# Substitutions in an antibody Fv against a Peptidase M15A C-terminal domain-containing protein

The Fv covers a surface of its target, a Peptidase M15A C-terminal domain-containing protein, formed by two helical segments and the loops around them. This surface mixes charged side chains, hydrophobic patches and exposed backbone. All structures here are predicted, and every binding outcome is computed from them rather than measured.

Target sequence: MLNKYFKRKEFACRCGCGTSTVDAELLQVVTDVREHFGVPVVITSGHRCSNHNRRVGGAASSMHMTGKAADIKVSGVLPSTVATYLEEKYPSQYGIGRYNSFTHIDVRDGKARWRG

Starting Fv: VH: EVQLLESGGGLVQPGGSLRLSCAASGFTLSDYRMSWVRQAPGKGLEWVSSIGADNGRTYYADSVKGRFTISRDNSKNTLYLQMNSLRAEDTAVYYCARRNIPSSLEEPFTIVWGQGTTVTVSS VL: QAVLTQPASLSASPGASASLTCTLRSGINVGAYPVYWYQQKPGSPPQYLLRYFFDALKQQGSGVPSRFSGSKDASANAGILLISGLQSEDEADYYCMILYNNAWVFGGGTKLTVL

In silico complex, binder last:
Amino acid sequence: MLNKYFKRKEFACRCGCGTSTVDAELLQVVTDVREHFGVPVVITSGHRCSNHNRRVGGAASSMHMTGKAADIKVSGVLPSTVATYLEEKYPSQYGIGRYNSFTHIDVRDGKARWRG
Amino acid sequence: EVQLLESGGGLVQPGGSLRLSCAASGFTLSDYRMSWVRQAPGKGLEWVSSIGADNGRTYYADSVKGRFTISRDNSKNTLYLQMNSLRAEDTAVYYCARRNIPSSLEEPFTIVWGQGTTVTVSS
Amino acid sequence: QAVLTQPASLSASPGASASLTCTLRSGINVGAYPVYWYQQKPGSPPQYLLRYFFDALKQQGSGVPSRFSGSKDASANAGILLISGLQSEDEADYYCMILYNNAWVFGGGTKLTVL
């Protein structure tokens, strides 16, 4: 267990290569989301190795490739509500991406906001 | 049975120090975010400090930053609040509190409060 | 610029209903926050009543009567505690709370008087 809420395997690259890097700051941010909403958080995409990142069309500089990003769903909570919470908590920090079925969060230096 | 028992309150002069303790029983303290909440006489609840479950990250209200330190001793299952440079406005009942974080939608949410310990800061 | 604002007092008759509001500051959307409610009687620590996020994500505290319920009024940006069928033992102070900026943020509390 990375902590009481998350196992390392939940962040593992979906290709099955076994790579599962999780940045400590990212883990803290996702843990804060888990504690805030008080319901399970599903990591739909964590670490992506370079091959898998290319295969799914990820950017060459994707924060998923360094274990600094996660795509998350919060059980019973709309992705837009999760994104709104993150934007309010981190108004000048991090990358936050709004998608129809999940919310992207990464711990980049600086700030980025987008819709996918 | 889950219980929290605060101790260490008392009368202290301005500028003095006290250390509050919160003994936990019925659960492992390091598995939960633990908090101190205070209530001045005739006033509402004011959050003071929290310590996170895993790596023990600490958080403080602006009114106490730099003067108070939250900590825990996992071998004694005890939470602490070290209070330095005490002021008259720190006079309050201090509660220790724990909230669980449900692991599933079916798990009930719970909050446990201690009985409180009184700190009086007076010359 | 309090984060949470509660009316200082409210009175209601036995058997009636009381609607206690907890208004979030402009710029903090009530829809993104579970709202926690606590009851406190004189000389006692606070006791958890319930948490309300959405109807699908709400939870009653252990032993808390079903006549206590939570909701939200999105147009007023407020959490609401409804107490129906008021009884004399419901006379107490009621606090709302949200988790905001890594803090437990309490409202100022409402003193409910049952007349």
């Amino acid at each position: 267990m990375l902590n009481k809420y998350f196992k390392r395997k939940e962040f593992a690259c979906r290709c099955g290569c076994g790579t599962s890097t999780v940045d400590a700051e990212l883990l803290q941010v996702v843990t804060d989301v888990r504690e805030h909403f008080g319901v399970p958080v599903v990591i739909t995409s964590g670490h992506r190795c370079s091959n898998h990142n290319r295969r799914v069309g990820g950017a060459a500089s994707s924060m998923h490739m360094t274990g600094k990003a996660a795509d998350i769903k919060v059980s019973g909570v709309l992705p837009s509500t999760v994104a709104t919470y993150l934007e309010e908590k981190y108004p000048s920090q991090y990358g936050i991406g709004r998608y129809n079925s999940f919310t992207h969060i990464d711990v980049r230096d600086g700030k980025a906001r987008w819709r996918g | 049975e889950v219980q929290l028992l605060e101790s260490g309150g008392g009368l202290v002069q301005p500028g003095g120090s006290l250390r509050l303790s919160c003994a936990a029983s019925g659960f492992t303290l390091s598995d939960y975010r633990m908090s101190w909440v205070r209530q001045a006489p005739g006033k509402g609840l004011e959050w003071v400090s929290s310590i996170g479950a895993d790596n023990g990250r600490t958080y403080y209200a602006d009114s106490v930053k730099g003067r108070f330190t939250i900590s825990r001793d996992n071998s004694k299952n005890t939470l602490y609040l070290q209070m330095n440079s005490l002021r008259a406005e720190d006079t309050a009942v201090y509660y220790c509190a724990r909230r669980n974080i449900p692991s599933s939608l079916e798990e009930p949410f719970t909050i446990v409060w201690g009985q409180g310990t009184t700190v009086t800061v007076s010359s | 610029q309090a984060v949470l604002t509660q009316p200082a007092s409210l009175s209601a008759s036995p058997g009636a209903s009381a609607s206690l509001t907890c208004t979030l500051r402009s710029g903090i959307n009530v829809g993104a926050y579970p709202v926690y409610w606590y009851q406190q009687k004189p000389g006692s620590p606070p006791q958890y009543l319930l948490r309300y996020f959405f109807d699908a994500l709400k939870q009653q505290g252990s032993g808390v009567p079903s006549r206590f319920s939570g909701s939200k009024d999105a147009s007023a940006n407020a959490g609401i505690l409804l107490i129906s069928g008021l009884q004399s033992e419901d006379e107490a102070d009621y606090y709302c709370m949200i988790l905001y900026n890594n803090a437990w943020v309490f409202g100022g509390g409402t003193k409910l008087t049952v007349l």

Residues prefixed H: or L: belong to the binder's heavy or light chain, and unprefixed residues to the target. Numbering is sequential along each chain and follows no antibody scheme. Each mutant is built on, and compared with, the parent sequence, meaning the best design up to that point.

## Mutant 1

Carrying L:Tyr33 to Pro and L:Phe53 to Arg, the Fv is predicted to bind worse than the parent sequence. In the parent, L:Tyr33 of CDR-L1 lies against His36 and Tyr85 and hydrogen-bonds to Glu88, while L:Phe53 of CDR-L2 covers Phe37, Val77 and Thr81. The mutant cannot be placed reliably on the target. Proline lacks tyrosine's aromatic ring and hydroxyl, and arginine brings charge to a largely nonpolar patch, so either could be responsible. Neither is kept.

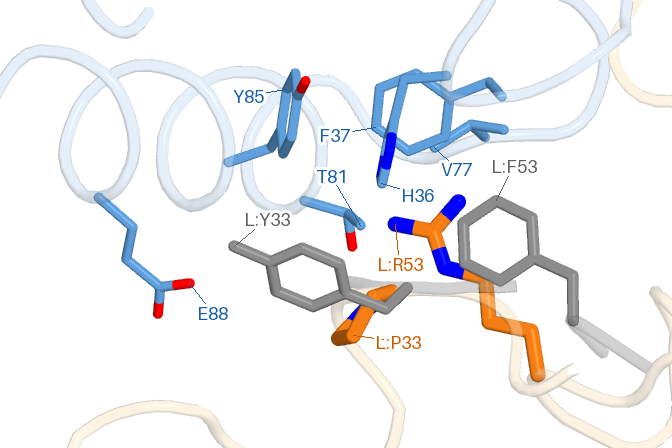
L:Tyr33 to Pro and L:Phe53 to Arg are overlaid on the parent pose, with old side chains gray, new ones orange, and target residues including His36, Phe37 and Glu88 blue. In every panel, a dashed line is a polar contact in that particular model; the text counts only contacts that most of the models share.

## Mutant 2

Following H:Pro102 to Glu and L:Tyr33 to Leu, the Fv is expected to bind less tightly. H:Pro102 of CDR-H3 hydrogen-bonds to Arg34 through its backbone in the parent, but the mutant's contacts are uncertain. Leucine cannot reproduce the tyrosine's bond to Glu88, a plausible cost that cannot be separated from the effect of the new glutamate. Both substitutions are dropped.

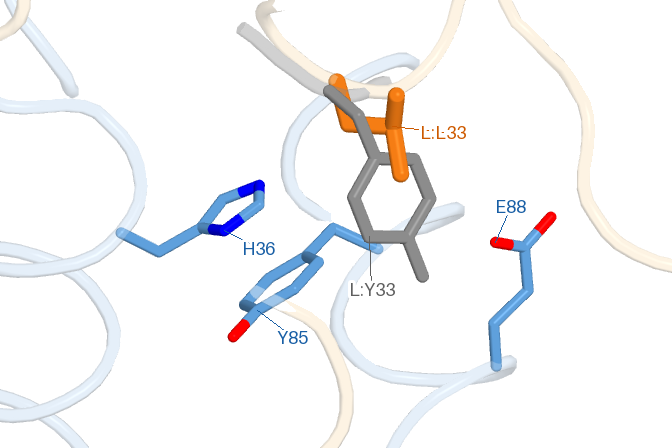
L:Tyr33 to Leu is overlaid on the parent pose beside His36, Tyr85 and Glu88.

## Mutant 3

The mutant with L:Tyr33 to Ala and L:Leu57 to Ile is a weaker predicted binder than the parent sequence. No dependable pose emerges. Alanine is probably too short to replace the tyrosine's contacts, and isoleucine reshapes a side chain that rests on Val39 and Gly76. The parent stands.

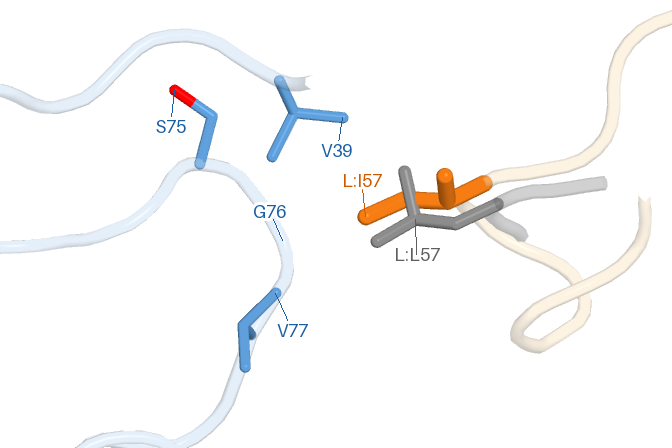
L:Leu57 to Ile is shown with Val39, Ser75, Gly76 and Val77.

## Mutant 4

The substitution is L:Leu57 to Val. Predicted affinity worsens, so leucine stays. The mutant's placement is unresolved, but this time the loss belongs to one position. The shorter, β-branched valine may fail to reach Val39 and Gly76 as leucine does.

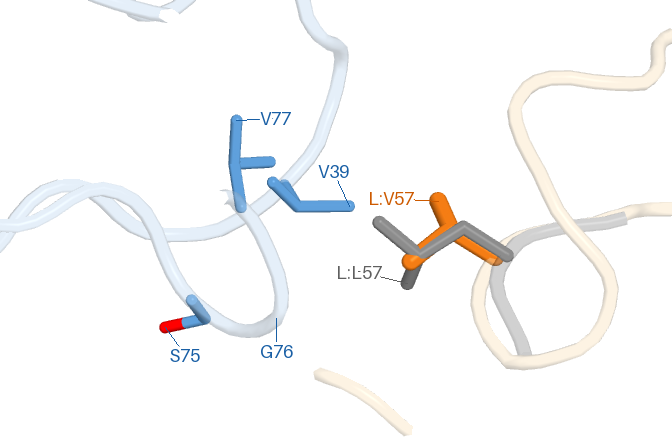
L:Leu57 to Val is shown with Val39, Ser75, Gly76 and Val77.

## Mutant 5

Carrying L:Phe53 to Tyr, the Fv is modelled to bind worse than the parent sequence. The only addition is a hydroxyl on the ring that meets Phe37, Val77 and Thr81. Extra length or polarity may suit this patch poorly, although no reliable structure confirms it. The substitution is discarded.

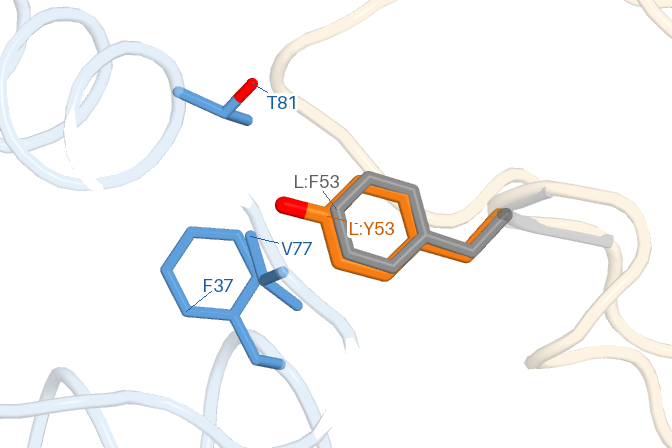
L:Phe53 to Tyr is overlaid on the parent pose beside Phe37, Val77 and Thr81.

## Mutant 6

Following L:Phe53 to Leu, the Fv is predicted to bind far more tightly. Leucine keeps the contacts with Phe37 and Val77 and gives up Thr81. Elsewhere, L:Arg51 gains a hydrogen bond to the Gly38 backbone, and H:Arg99 loses one to the Glu35 backbone. Taken with the tyrosine result, this suggests that a compact, nonpolar side chain fits the patch better than a ring. This mutant becomes the parent sequence.

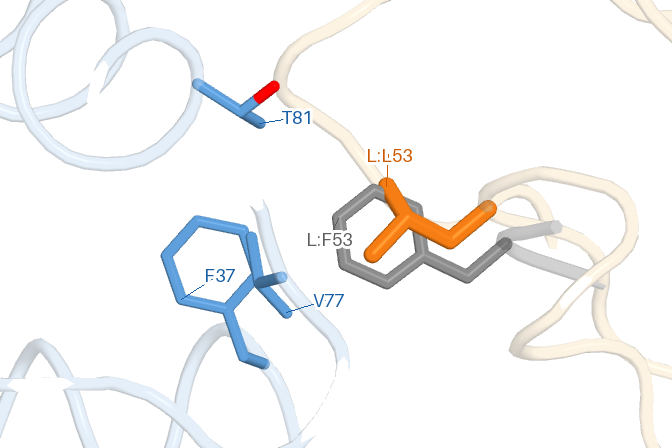
L:Phe53 to Leu is shown with Phe37, Val77 and Thr81.

## Mutant 7

The mutant with H:Gly52 to Ser and L:Phe54 to Met is a stronger predicted binder than the parent sequence. Neither residue at H:52 contacts the target consistently, and methionine only grazes Gly76, whereas phenylalanine lies against Gly76 and Val77. H:Arg99 recovers its bond to Glu35 and H:Leu105 reaches Pro40, while other light-chain contacts with Phe37, Gly38 and Val77 lapse. These mixed shifts do not clearly explain the gain. Both substitutions are carried forward.

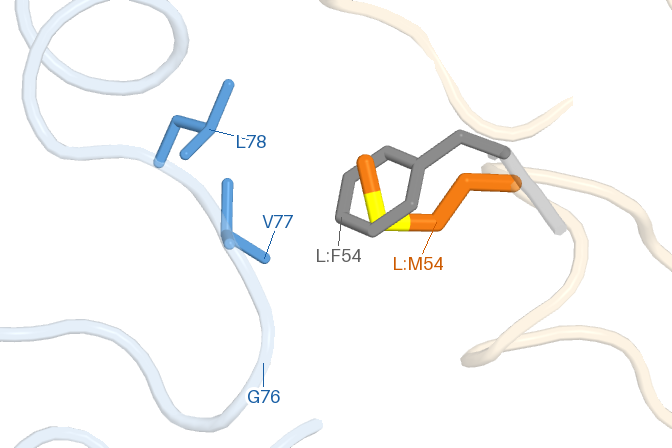
L:Phe54 to Met is shown with Gly76, Val77 and Leu78.

## Mutant 8

The substitution is H:Leu105 to Met. Computed affinity is about the same. Both side chains cover Val39 and Pro40, suggesting that either hydrophobic shape serves. H:Asp54 loses a hydrogen bond to the Lys4 backbone and H:Ile101 loses contact with Gly38, without evident cost. Leucine is retained.

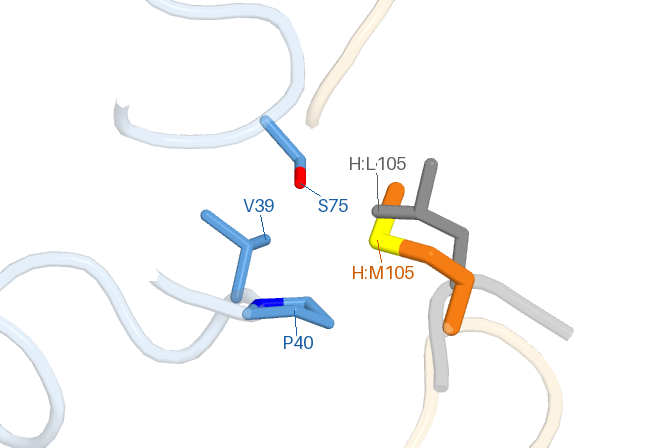
H:Leu105 to Met is shown with Val39, Pro40 and Ser75.

## Mutant 9

Carrying L:Pro34 to Ser, the Fv is predicted to bind far worse than the parent sequence. Proline sits against His36, whereas serine makes no lasting contact, and the hydrogen bond from H:Arg57 to Gln28 also disappears. Beyond its own packing, the rigid proline may hold CDR-L1 in a suitable shape. It stays.

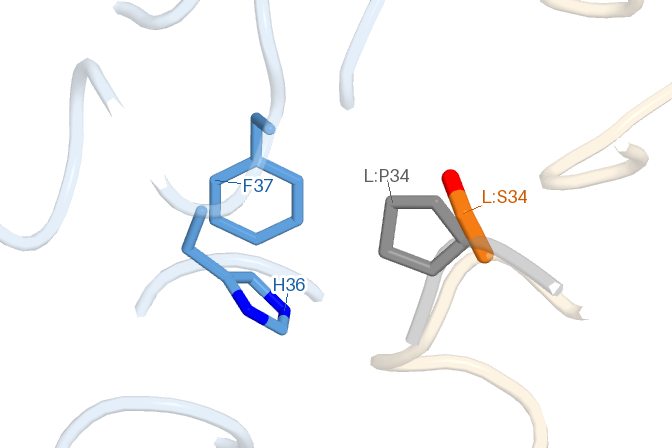
L:Pro34 to Ser is shown with His36 and Phe37.

## Mutant 10

Following H:Asn55 to Asp, the Fv is expected to bind about as tightly as the parent sequence. This CDR-H2 asparagine only brushes Gln28, and aspartate has no stable target contact, so little appears to be at stake. The parent is unchanged.

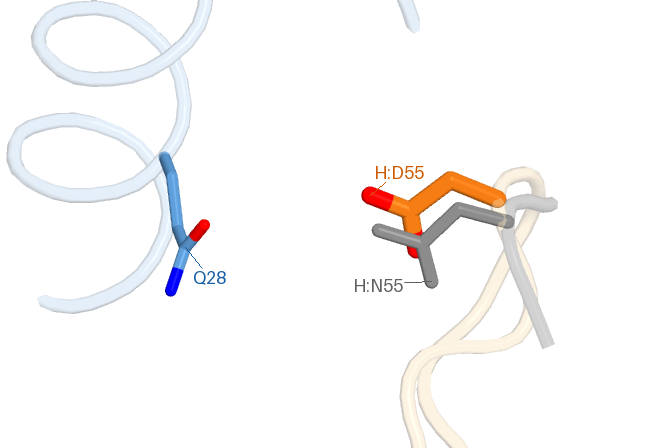
H:Asn55 to Asp is shown with Gln28.

## Mutant 11

The H:Pro102 to Leu mutant is a stronger predicted binder than the parent sequence. Leucine preserves the backbone bond to Arg34, packs against Val39 and forms a main-chain hydrogen bond with Gly38, plausibly through the amide hydrogen that proline lacks. H:Asp31 gains a salt bridge with Lys4, H:Arg99 a bond to the His36 backbone, and H:Ile101 contact with Arg34, while packing at Pro40 and Gly76 is reduced. The substitution is adopted.

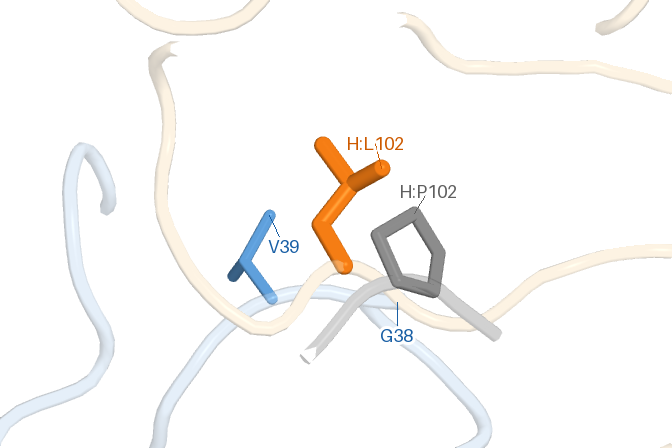
H:Pro102 to Leu is shown with Gly38 and Val39.

## Mutant 12

The substitutions are L:Ala32 to Ser and L:Leu57 to Ser. Predicted affinity declines. L:Ser32 adds a hydrogen bond to Glu88 but leaves Thr84, and L:Asn29 loses its contacts with both. L:Ser57 only skims Val39, where leucine packs. That fits the result with valine at L:57, although either substitution could contribute. Neither is kept.

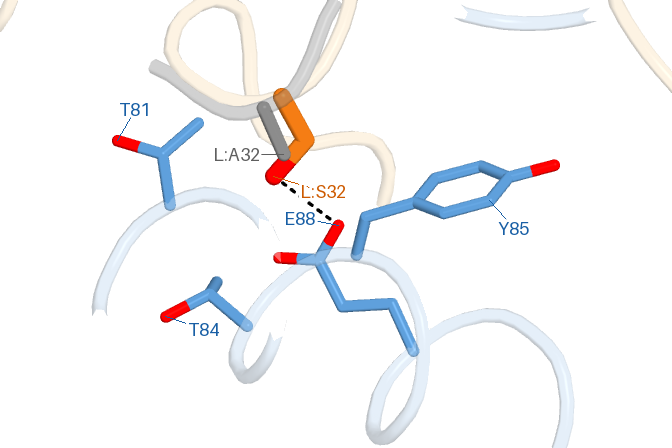
L:Ala32 to Ser is shown with Thr81, Thr84, Tyr85 and Glu88.

## Mutant 13

Carrying H:Arg33 to Tyr and H:Asp54 to Ala, the Fv is predicted to bind better than the parent sequence. In CDR-H1, tyrosine trades the salt bridge with Glu35 for packing against it. H:Ala54 keeps contact with Asn3, adds Tyr5 and forms a main-chain hydrogen bond with Lys4. H:Ser52 now bonds to Glu35 and H:Asn55 to Gln28, suggesting that CDR-H2 settles closer to the target. L:Leu99 gains packing against His36, while L:Tyr33 leaves Tyr85. The two effects cannot be separated, and both substitutions enter the parent sequence.

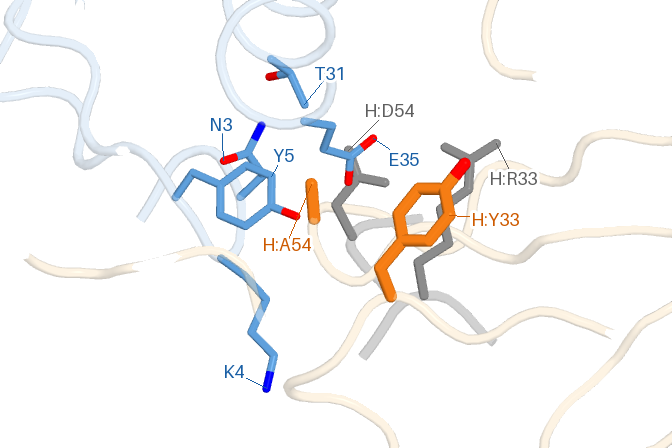
H:Arg33 to Tyr and H:Asp54 to Ala are shown with Asn3, Lys4, Tyr5, Thr31 and Glu35.

## Mutant 14

Following H:Ala53 to Phe and L:Met54 to Val, the Fv is expected to bind about as tightly as the parent sequence. Phenylalanine extends the contact with Tyr5 to Lys4, which also gains a bond from the H:Ser30 backbone. Valine gives up methionine's contact with Leu78, and H:Ala54 loses Asn3. Gains and losses may cancel, and neither substitution is adopted.

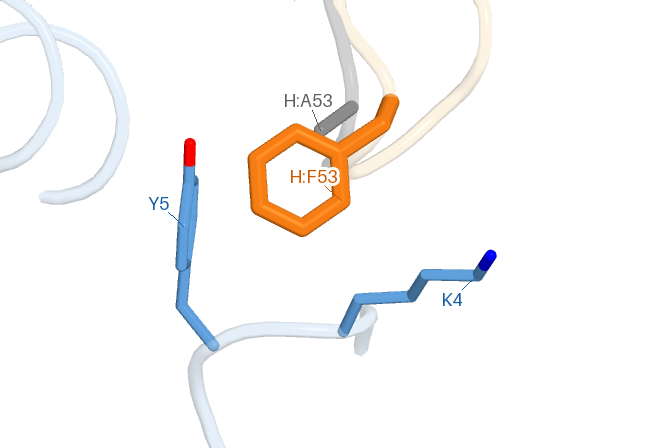
H:Ala53 to Phe is shown with Lys4 and Tyr5.

## Mutant 15

The substitution is L:Leu99 to Ile. Modelled affinity is essentially maintained. This CDR-L3 position keeps its backbone hydrogen bond to His36 but no longer packs against it, implying that the packing contributes little. Leucine remains.

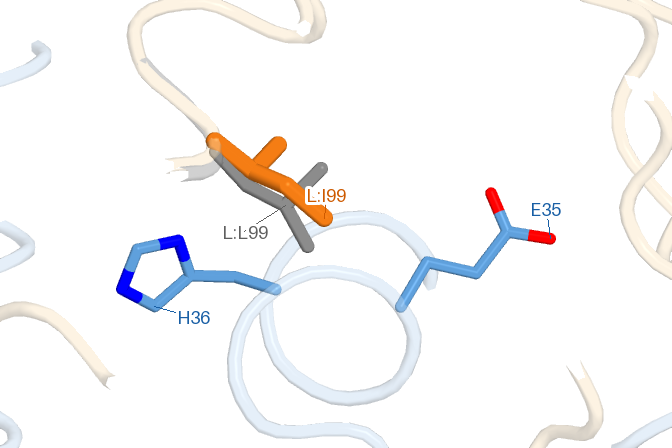
L:Leu99 to Ile is shown with Glu35 and His36.

## Final design and interface preferences

Mutant 13 is the best design overall and is predicted to bind far better than the start. It carries H:Arg33 to Tyr, H:Gly52 to Ser, H:Asp54 to Ala, H:Pro102 to Leu, L:Phe53 to Leu and L:Phe54 to Met.

Final Fv: VH: EVQLLESGGGLVQPGGSLRLSCAASGFTLSDYYMSWVRQAPGKGLEWVSSISAANGRTYYADSVKGRFTISRDNSKNTLYLQMNSLRAEDTAVYYCARRNILSSLEEPFTIVWGQGTTVTVSS VL: QAVLTQPASLSASPGASASLTCTLRSGINVGAYPVYWYQQKPGSPPQYLLRYLMDALKQQGSGVPSRFSGSKDASANAGILLISGLQSEDEADYYCMILYNNAWVFGGGTKLTVL

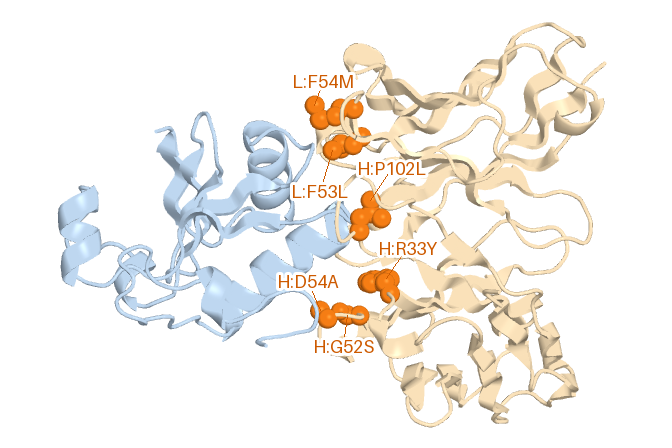
The final complex is shown with the target pale blue, the binder pale orange, and side chains that differ from the start as orange spheres.

The predictions favor aliphatic packing around Phe37, Val39 and Val77, with leucine at L:53, L:57 and H:102, and leucine or methionine at H:105. At H:102 they also favor a backbone able to bond with Gly38. Around His36 and Glu88 they favor retaining L:Pro34 and, on evidence from double mutants only, L:Tyr33. Toward Glu35 and the target's N-terminal loop, they favor H:Tyr33 together with a small residue at H:54, while H:Ser52 supplies a hydrogen bond and H:Asp31 pairs with Lys4. They disfavor large or polar side chains at L:53, shorter ones at L:57 and, most strongly, serine in place of L:Pro34.